Scientist: The target is human collagen alpha-1(XVI) chain (COL16A1), with this sequence: GFNLIHRLSLMKTSAIKKIRNPKGPLILRLGAAPVTQPTRRVFPRGLPEEFALVLTLLLKKHTHQKTWYLFQVTDANGYPQISLEVNSQERSLELRAQGQDGDFVSCIFPVPQLFDLRWHKLMLSVAGRVASVHVDCSSASSQPLGPRRPMRPVGHVFLGLDAEQGKPVSFDLQQVHIYCDP

The starting antibody Fv is: VH: QVQLVESGGGLVKPGGSLRLSCAASGHTFEFYYMHWIRQAPGKGLEWVSYIWNYGIYTYYADSVKGRFTISRDNAKSSLYLQMNSLRAEDTAVYYCARTYSPGMYPFDYWGQGTLVTVSS VL: DIQMTQSPSSLSASVGDRVTITCQASQDISNYLNWYQQKPGKAPKLLIYAASLLQTGVPSRFSGSGSGTDFTFTISGLQPEDIATYYCQQYDNRPYTFGGGTKVEIK

Here is the predicted structure of the unmutated complex.
């Protein structure tokens, strides 16, 4: 698996506050600075067609009226290749990816449980023409996903980016991994 | 191919009302924030309003706030501008335009415009 | 509101000339600056975004540079079809504002 805490250089970014947690992993407080790295550095061979993205995160109250990218990979022109967007008003996640026909393909997952101001483990799995979201041990949702263009190792990877204004979004993070064989 | 086509412009007296429409085709409409931008005859471009891709939040230039209402119908791939209490200074060509996100992406496609003339 | 001051307001040049248009923002807008071309009777067309990135299908004679408050748009060899009005536009913060435009004509 790919540890994105390392590949996004989060421990080396002084503006990101690191909070000691005696009962678990270190807490990274995001939002003070952009979290981004060239895709080539994070995914040198691109993101595989099938993968899982796993996060342990805490959403904060002031993001409850925001739409923002929890995770996004852009192309060389700055347009999204793939994104996982938090729609806080609808309490949902939208997975969006470049489709084979030149438009985006997408699916939407209800996740109201993420908005209770508590820590959650979130897993997105993309396998074939299906995407699935799991929150903690108790809920899962699967949606069909149209045919996608292969993700190329160009552009930049972003974590926590306001979808309207392009500014960093505040949330707390303990884990973010990509697994290539879900 | 992406296409945006405005309609509903015309001549109206001061204090009157008009409703503009913008029909979108060739792309998935709900992936984009939609905007109205206007241009008075012989003058430059002025941003008027935008609406989020799912239609809940709207923003307006101060010059039109309280008089204009932007809305969209994603099922019909259509954008609207309801213009009330019209004034002579609202005379302009009105363009619809899209962005993937207003703070990160440009207006990559524009409609042809529809003329609104406010005159006694 | 972020004011965009564009200069000159008009210019005339010969075919093949290098044309330079400037745009100044009233505050630091990083690279959140676009350039549009508007031909008479037509809608604006995007040429440059993020201050310096060329939109797909736009000829390489068009270029942009700058960051912060001062931005430059250049046509490296003016062609007859480049007769148009050119606008800068910032997208750092609402309301999204345009420069006053530069009308480019051929001598």
């Amino acid at each position: 698996g790919f540890n994105l805490i390392h590949r996004l250089s989060l421990m080396k970014t002084s503006a990101i506050k690191k909070i000691r947690n005696p009962k678990g992993p270190l807490i990274l407080r995001l939002g003070a600075a952009p979290v981004t790295q060239p895709t080539r550095r994070v995914f040198p061979r691109g993101l595989p067609e099938e993968f899982a993205l796993v996060l342990t995160l805490l959403l904060k109250k002031h993001t409850h009226q925001k739409t923002w990218y929890l995770f996004q990979v852009t192309d060389a022109n700055g347009y999204p290749q793939i994104s996982l967007e938090v729609n806080s008003q609808e309490r949902s996640l939208e997975l969006r990816a470049q489709g084979q026909d030149g438009d985006f393909v997408s699916c939407i997952f209800p996740v109201p449980q993420l908005f209770d101001l508590r820590w959650h483990k979130l897993m997105l799995s993309v396998a074939g023409r299906v995407a699935s979201v799991h929150v903690d041990c108790s809920s899962a949702s699967s949606q069909p996903l149209g045919p996608r263009r292969p993700m190329r190792p160009v552009g930049h990877v972003f974590l926590g980016l306001d979808a309207e204004q392009g500014k960093p979004v505040s949330f707390d993070l303990q884990q973010v991994h990509i697994y290539c064989d879900p | 191919q992406v296409q945006l086509v405005e309609s509903g412009g015309g001549l109206v007296k001061p204090g009157g009302s008009l409703r503009l429409s913008c029909a979108a085709s060739g792309h998935t409409f709900e992936f984009y924030y939609m905007h109205w931008i206007r241009q008075a005859p012989g003058k430059g471009l002025e941003w008027v309003s935008y609406i989020w891709n799912y239609g809940i939040y709207t923003y307006y230039a101060d010059s039109v706030k309280g008089r204009f209402t932007i809305s969209r119908d994603n099922a019909k791939s259509s954008l609207y501008l309801q213009m009330n209490s019209l004034r002579a200074e609202d005379t302009a060509v009105y363009y619809c335009a899209r962005t993937y996100s207003p703070g990160m992406y440009p207006f990559d496609y524009w409609g042809q415009g529809t003329l609104v003339t406010v005159s006694s | 509101d972020i004011q965009m001051t564009q200069s000159p307001s008009s210019l005339s040049a010969s075919v093949g000339d290098r044309v330079t248009i400037t745009c100044q923002a009233s505050q630091d807008i990083s690279n959140y600056l676009n350039w549009y071309q508007q031909k008479p009777g037509k809608a604006p067309k995007l040429l440059i975004y993020a201050a310096s990135l060329l939109q797909t299908g736009v000829p390489s004679r068009f270029s942009g540079s700058g960051s912060g408050t001062d931005f430059t748009f250049t046509i490296s060899g003016l062609q007859p079809e480049d007769i148009a009005t050119y606008y800068c536009q910032q997208y750092d913060n609402r309301p999204y504002t345009f420069g006053g435009g530069t009308k480019v004509e051929i001598k």

Colleague: All structures and binding effects here are computed estimates that still need experimental confirmation.

Scientist: Numbering sequentially along each chain, is the heavy chain (HC) Y100W mutant predicted to bind less well than our starting template?

Colleague: Yes, far less well. In the template, Tyr100 of CDR-H3 rests against the target's Pro80, Arg96 and Phe104 and hydrogen-bonds to Arg96. With tryptophan, no reliable bound arrangement emerges. The larger ring may not fit, and it lacks tyrosine's hydroxyl.

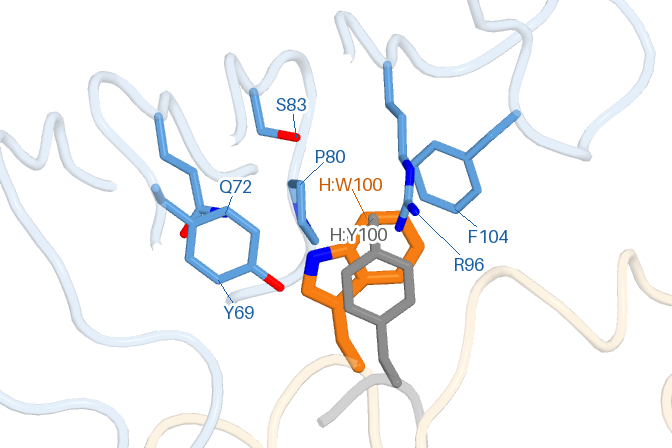
HC Y100W near target Pro80, Arg96 and Phe104, with the old side chain gray, the new one orange and target residues blue. In every panel, a dashed line is a polar contact in that particular model; the text follows the consensus of the predictions, so the two can differ.

Scientist: Explain what HC W52L does to predicted binding.

Colleague: It impairs it severely. Trp52 in CDR-H2 lies against target Thr67 and Glu164, whereas the leucine mutant cannot be placed with confidence. Leucine is still hydrophobic, so the missing feature is probably a broad aromatic face.

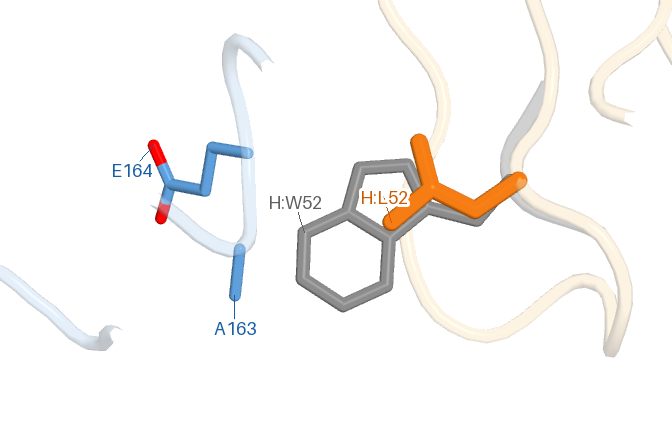
HC W52L near target Ala163 and Glu164, with the old binder laid onto the new pose.

Scientist: Would HC Y33R be expected to mature affinity?

Colleague: No, it sharply erodes predicted affinity. Tyr33 in CDR-H1 leans on target Glu164. Arginine could in principle pair with that acid, yet it gives no dependable complex, suggesting that ring packing matters more here than opposite charge.

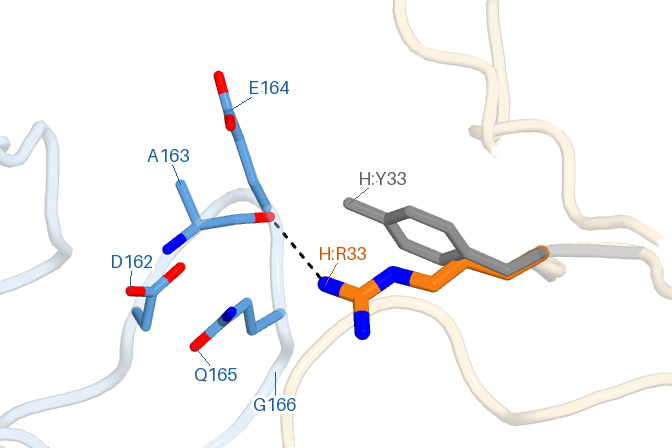
HC Y33R beside target Asp162 through Gly166, with the old binder overlaid on the new pose.

Scientist: Would the HC Y32R mutant be predicted to outcompete the template for the target?

Colleague: No, plausibly it would lose by a wide margin. Tyr32 in CDR-H1 only grazes target Phe104, yet the mutant has no convincing binding mode. So faint a contact doesn't explain the loss; perhaps the ring helps shape the antibody's own loops.

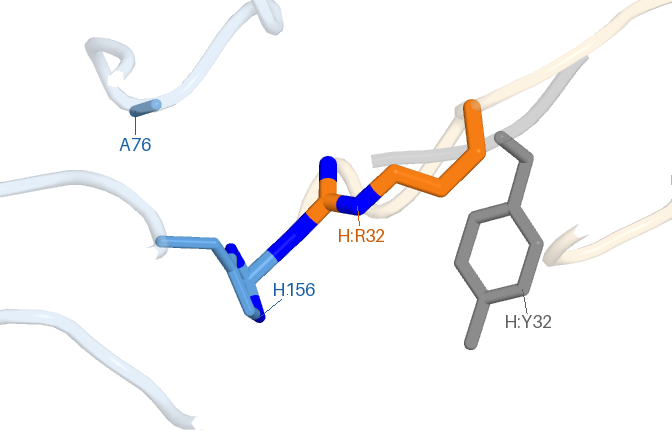
HC Y32R with target Ala76 and His156, the old binder superimposed on the new pose.

Scientist: Should I expect L53D in the light chain (LC) to leave binding intact, or alter it?

Colleague: Expect it to get much worse. Leu53 in CDR-L2 just brushes target Asn77, and with aspartate the docking becomes uncertain. Removing water from a charge at the interface edge could be costly, but the contacts leave the cause open.

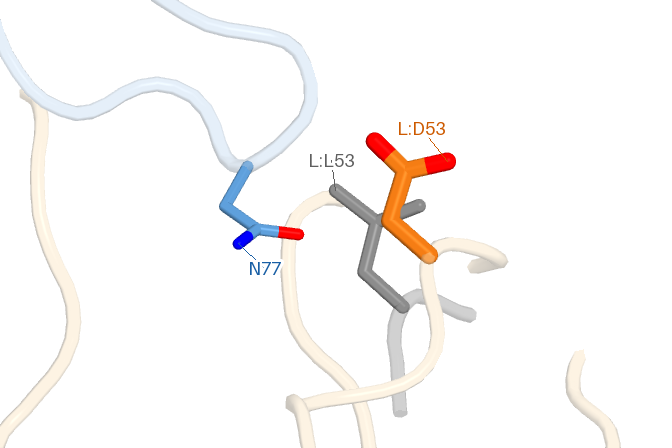
LC L53D beside target Asn77.

Scientist: Does the HC W52Y mutant bind less well than the template in the predictions?

Colleague: No, it is predicted to bind better, and it becomes the template. Tyr52 keeps the packing against target Thr67, gives up Glu164 and adds a hydrogen bond to Asn87. Nearby, HC Tyr54, Ile56 and Tyr57 settle against target Glu94, Glu90 and Thr67, respectively. Unlike leucine, tyrosine preserves an aromatic face, and its smaller size than tryptophan may let the loop sit closer.

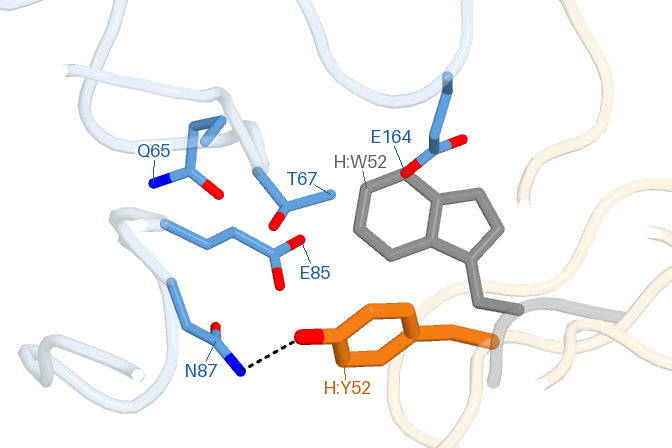
HC W52Y among target Thr67, Glu85, Asn87 and Glu164.

Scientist: What does HC Y33M do to modelled binding?

Colleague: It greatly impairs it. The ring that lies against target Glu164 is gone, and no trustworthy pose remains. Together with the arginine result, this suggests that a flexible chain, charged or neutral, cannot replace a flat ring here.

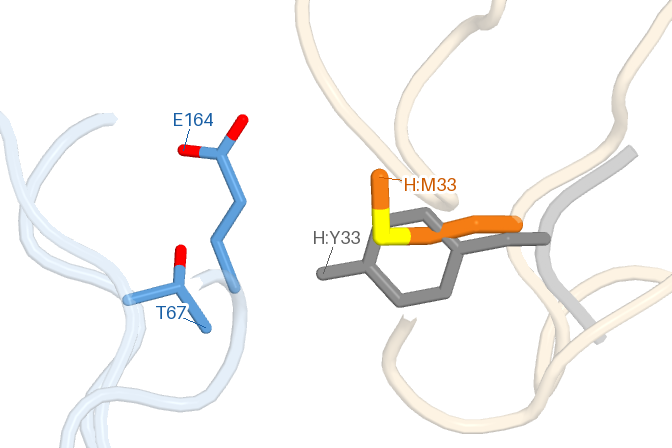
HC Y33M near target Thr67 and Glu164.

Scientist: Would HC Y33W count as a predicted affinity-maturing change?

Colleague: Yes, computed affinity improves, and it joins W52Y in the template. Trp33 retains the contact with target Glu164 and also reaches Thr67, plausibly because its wider ring spans both. Its neighbours adjust too: HC Tyr52 trades its hydrogen bond to target Asn87 for one to Arg96 and meets Glu85.

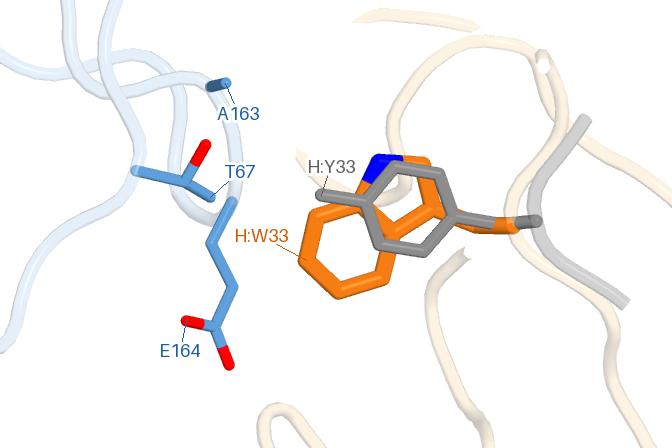
HC Y33W with target Thr67, Ala163 and Glu164.

Scientist: Would you expect the HC Y54K mutant to outcompete this template?

Colleague: No, it is predicted to lose. Tyr54 in CDR-H2 now rests on target Glu90. Lysine instead forms a salt bridge with target Glu94, but comes close to the positive Arg96, which also loses its hydrogen bond with HC Tyr52. Repulsion and lost ring packing may outweigh the new charge pair.

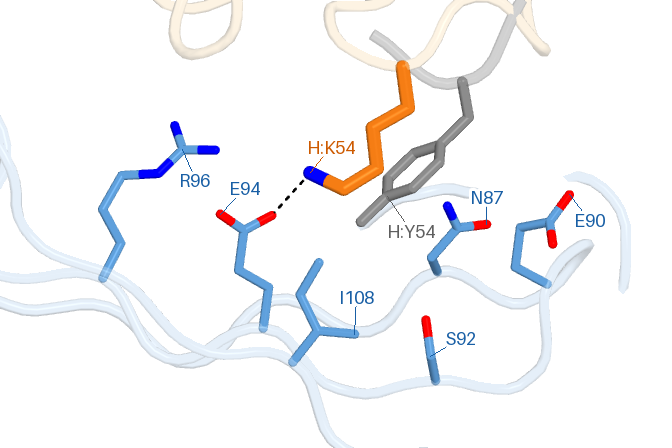
HC Y54K among target Glu90, Glu94 and Arg96.

Scientist: Should I expect HC M104R to leave binding as it is, or shift it?

Colleague: Expect a shift for the better, so the template takes it on. Met104 in CDR-H3 nestles against target Tyr69, Leu161 and Gly166. Arginine keeps the last two, contacts Phe158 in place of Tyr69 and hydrogen-bonds to Gln72. Its long stem seems to supply methionine-like packing while its tip finds a polar partner. Elsewhere, HC Tyr52 switches its hydrogen bond to target Thr67, and HC Phe31 gains contact with target Asp103.

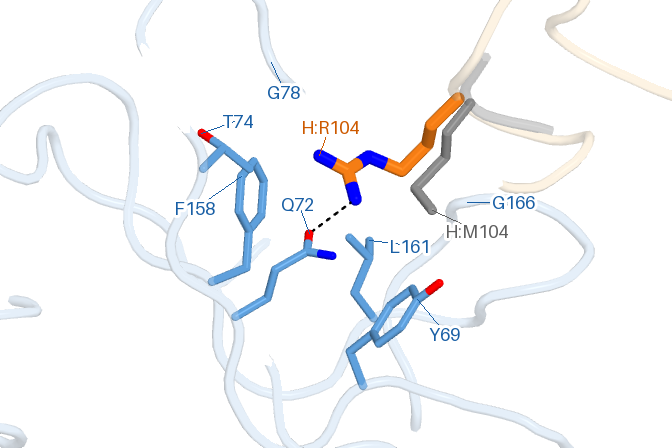
HC M104R with target Tyr69, Gln72, Phe158, Leu161 and Gly166.

Scientist: Is the LC R94F mutant predicted to bind less well than the template?

Colleague: Yes, much less well. Arg94 in CDR-L3 makes a salt bridge with target Glu164 and lies along Gln165. With phenylalanine, the antibody has no well-defined position on the target. The likely cost is leaving Glu164, surrounded by antibody residues, without its countercharge.

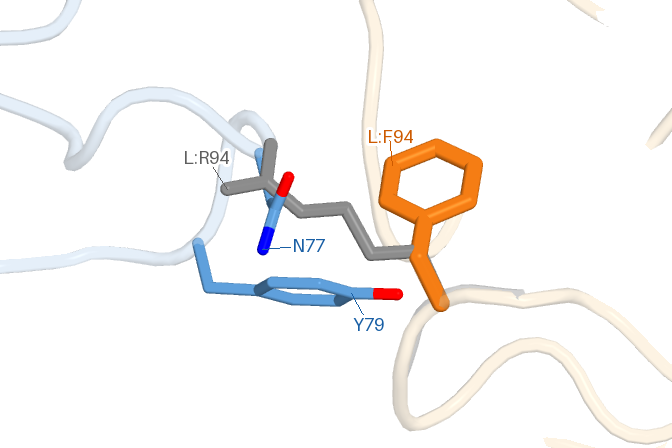
LC R94F with target Asn77 and Tyr79, the old binder laid onto the new pose.

Scientist: Explain the computed effect of HC G103T on binding.

Colleague: It strongly impairs predicted binding. Gly103 in CDR-H3 makes a backbone-to-backbone hydrogen bond with target Glu164. Threonine instead bonds to the backbone of target Gln165 and Gly166 and presses on Gln165, while HC Trp33 loses its packing and HC Tyr52 its hydrogen bond with target Thr67. Despite the new bonds, a side chain here appears to disturb a close fit that glycine permits.

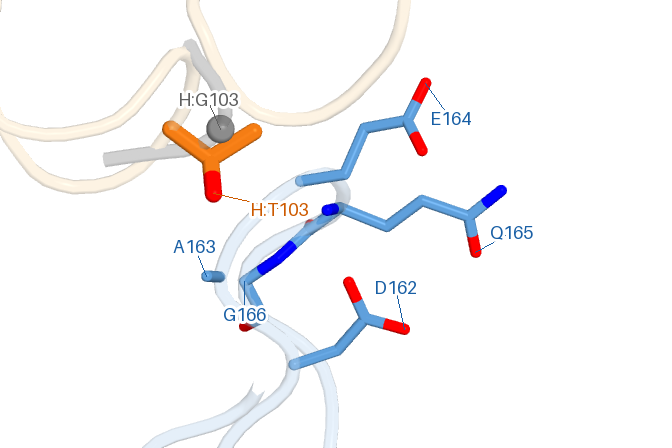
HC G103T beside target Glu164, Gln165 and Gly166.

Scientist: Would HC E30K and HC Y100Q together be expected to mature affinity?

Colleague: No, they erode predicted affinity. Glu30 in CDR-H1 skims target Arg96, while Lys30 finds no lasting partner. Gln100 lies against target Tyr79 and Pro80 but lacks tyrosine's contacts with Arg96 and Phe104. HC Tyr32 picks up target Asp103 and Phe104, yet HC Gly103 and Arg104 lose their hydrogen bonds to the target. Losing the ring is a plausible cause, but the two changes cannot be separated.

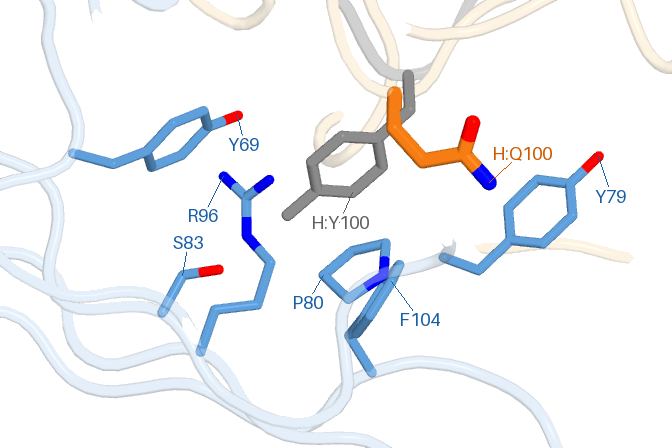
HC Y100Q among target Tyr79, Pro80, Arg96 and Phe104.

Scientist: Would the HC P102R mutant outcompete the template, going by the predictions?

Colleague: No, plausibly it would lose badly. Pro102 in CDR-H3 sits against target Glu164, and arginine leaves the modelled complex unsettled. Proline may hold the turn that presents HC Gly103, which a long, flexible residue would do poorly.

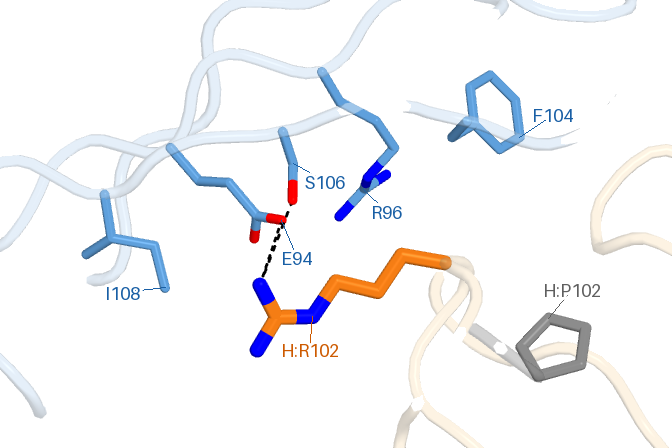
HC P102R with target Glu94, Arg96 and Phe104, the old binder overlaid on the new pose.

Scientist: Should I expect HC E30S with HC I56S to leave binding intact, or alter it?

Colleague: Expect a slight improvement, and both enter the template. Ser30, like the glutamate, hardly reaches target Arg96. Ile56 in CDR-H2 rests against target Gln89 and Glu90, whereas serine only grazes Gln89. Small polar residues may suit these edges, but the contacts don't explain the gain, and neither change can take the credit alone.

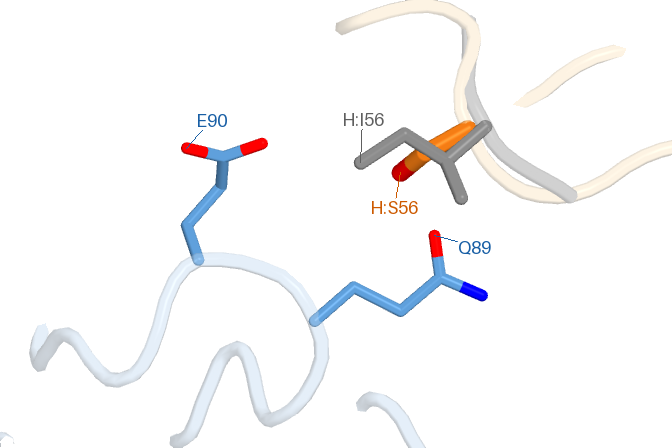
HC I56S near target Gln89 and Glu90.

Scientist: Which design is best overall?

Colleague: The one carrying HC E30S, Y33W, W52Y, I56S and M104R, with LC unchanged. It is predicted to bind far better than the start, with a confidently modelled interface: VH: QVQLVESGGGLVKPGGSLRLSCAASGHTFSFYWMHWIRQAPGKGLEWVSYIYNYGSYTYYADSVKGRFTISRDNAKSSLYLQMNSLRAEDTAVYYCARTYSPGRYPFDYWGQGTLVTVSS VL: DIQMTQSPSSLSASVGDRVTITCQASQDISNYLNWYQQKPGKAPKLLIYAASLLQTGVPSRFSGSGSGTDFTFTISGLQPEDIATYYCQQYDNRPYTFGGGTKVEIK

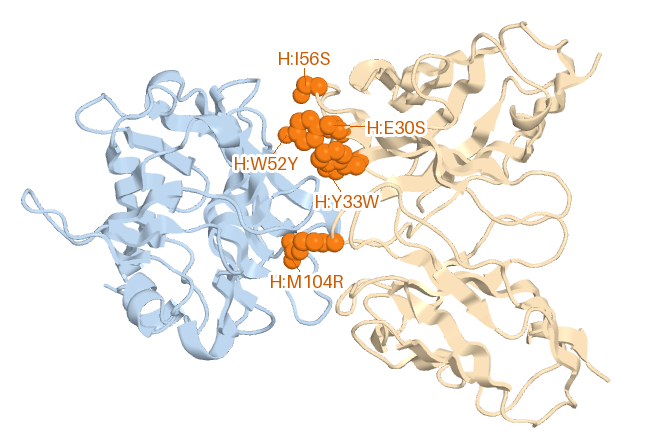
The whole final complex, with the target pale blue, the binder pale orange and side chains that differ from the start as orange spheres.

Scientist: What does this target want from a binder?

Colleague: The predictions favor enclosing target Glu164, with packing from HC Trp33 and Pro102, hydrogen bonds from HC Tyr50 and the Gly103 backbone, and a positive charge from LC Arg94. Around target Thr67 they favor aromatics, with tryptophan preferred at HC 33 and tyrosine at HC 52. HC 104 does best with arginine, which both packs against target Phe158 and Leu161 and bonds to Gln72.

The best design also keeps HC Phe31 and Tyr100 against target Arg96 and Phe104, HC Tyr54 on target Glu94, and LC Leu53 on target Asn77. Serine is tolerated at HC 30 and 56.

The predictions argue against swapping the rings at HC 32, 33, 52 or 54 for non-aromatic chains, enlarging HC Tyr100, disturbing the proline-glycine pair in CDR-H3, putting an acid at LC 53 or replacing the charge at LC 94 with a ring. A nearby target acid is not enough reason to add a positive residue: the new charge that helps here also preserves packing.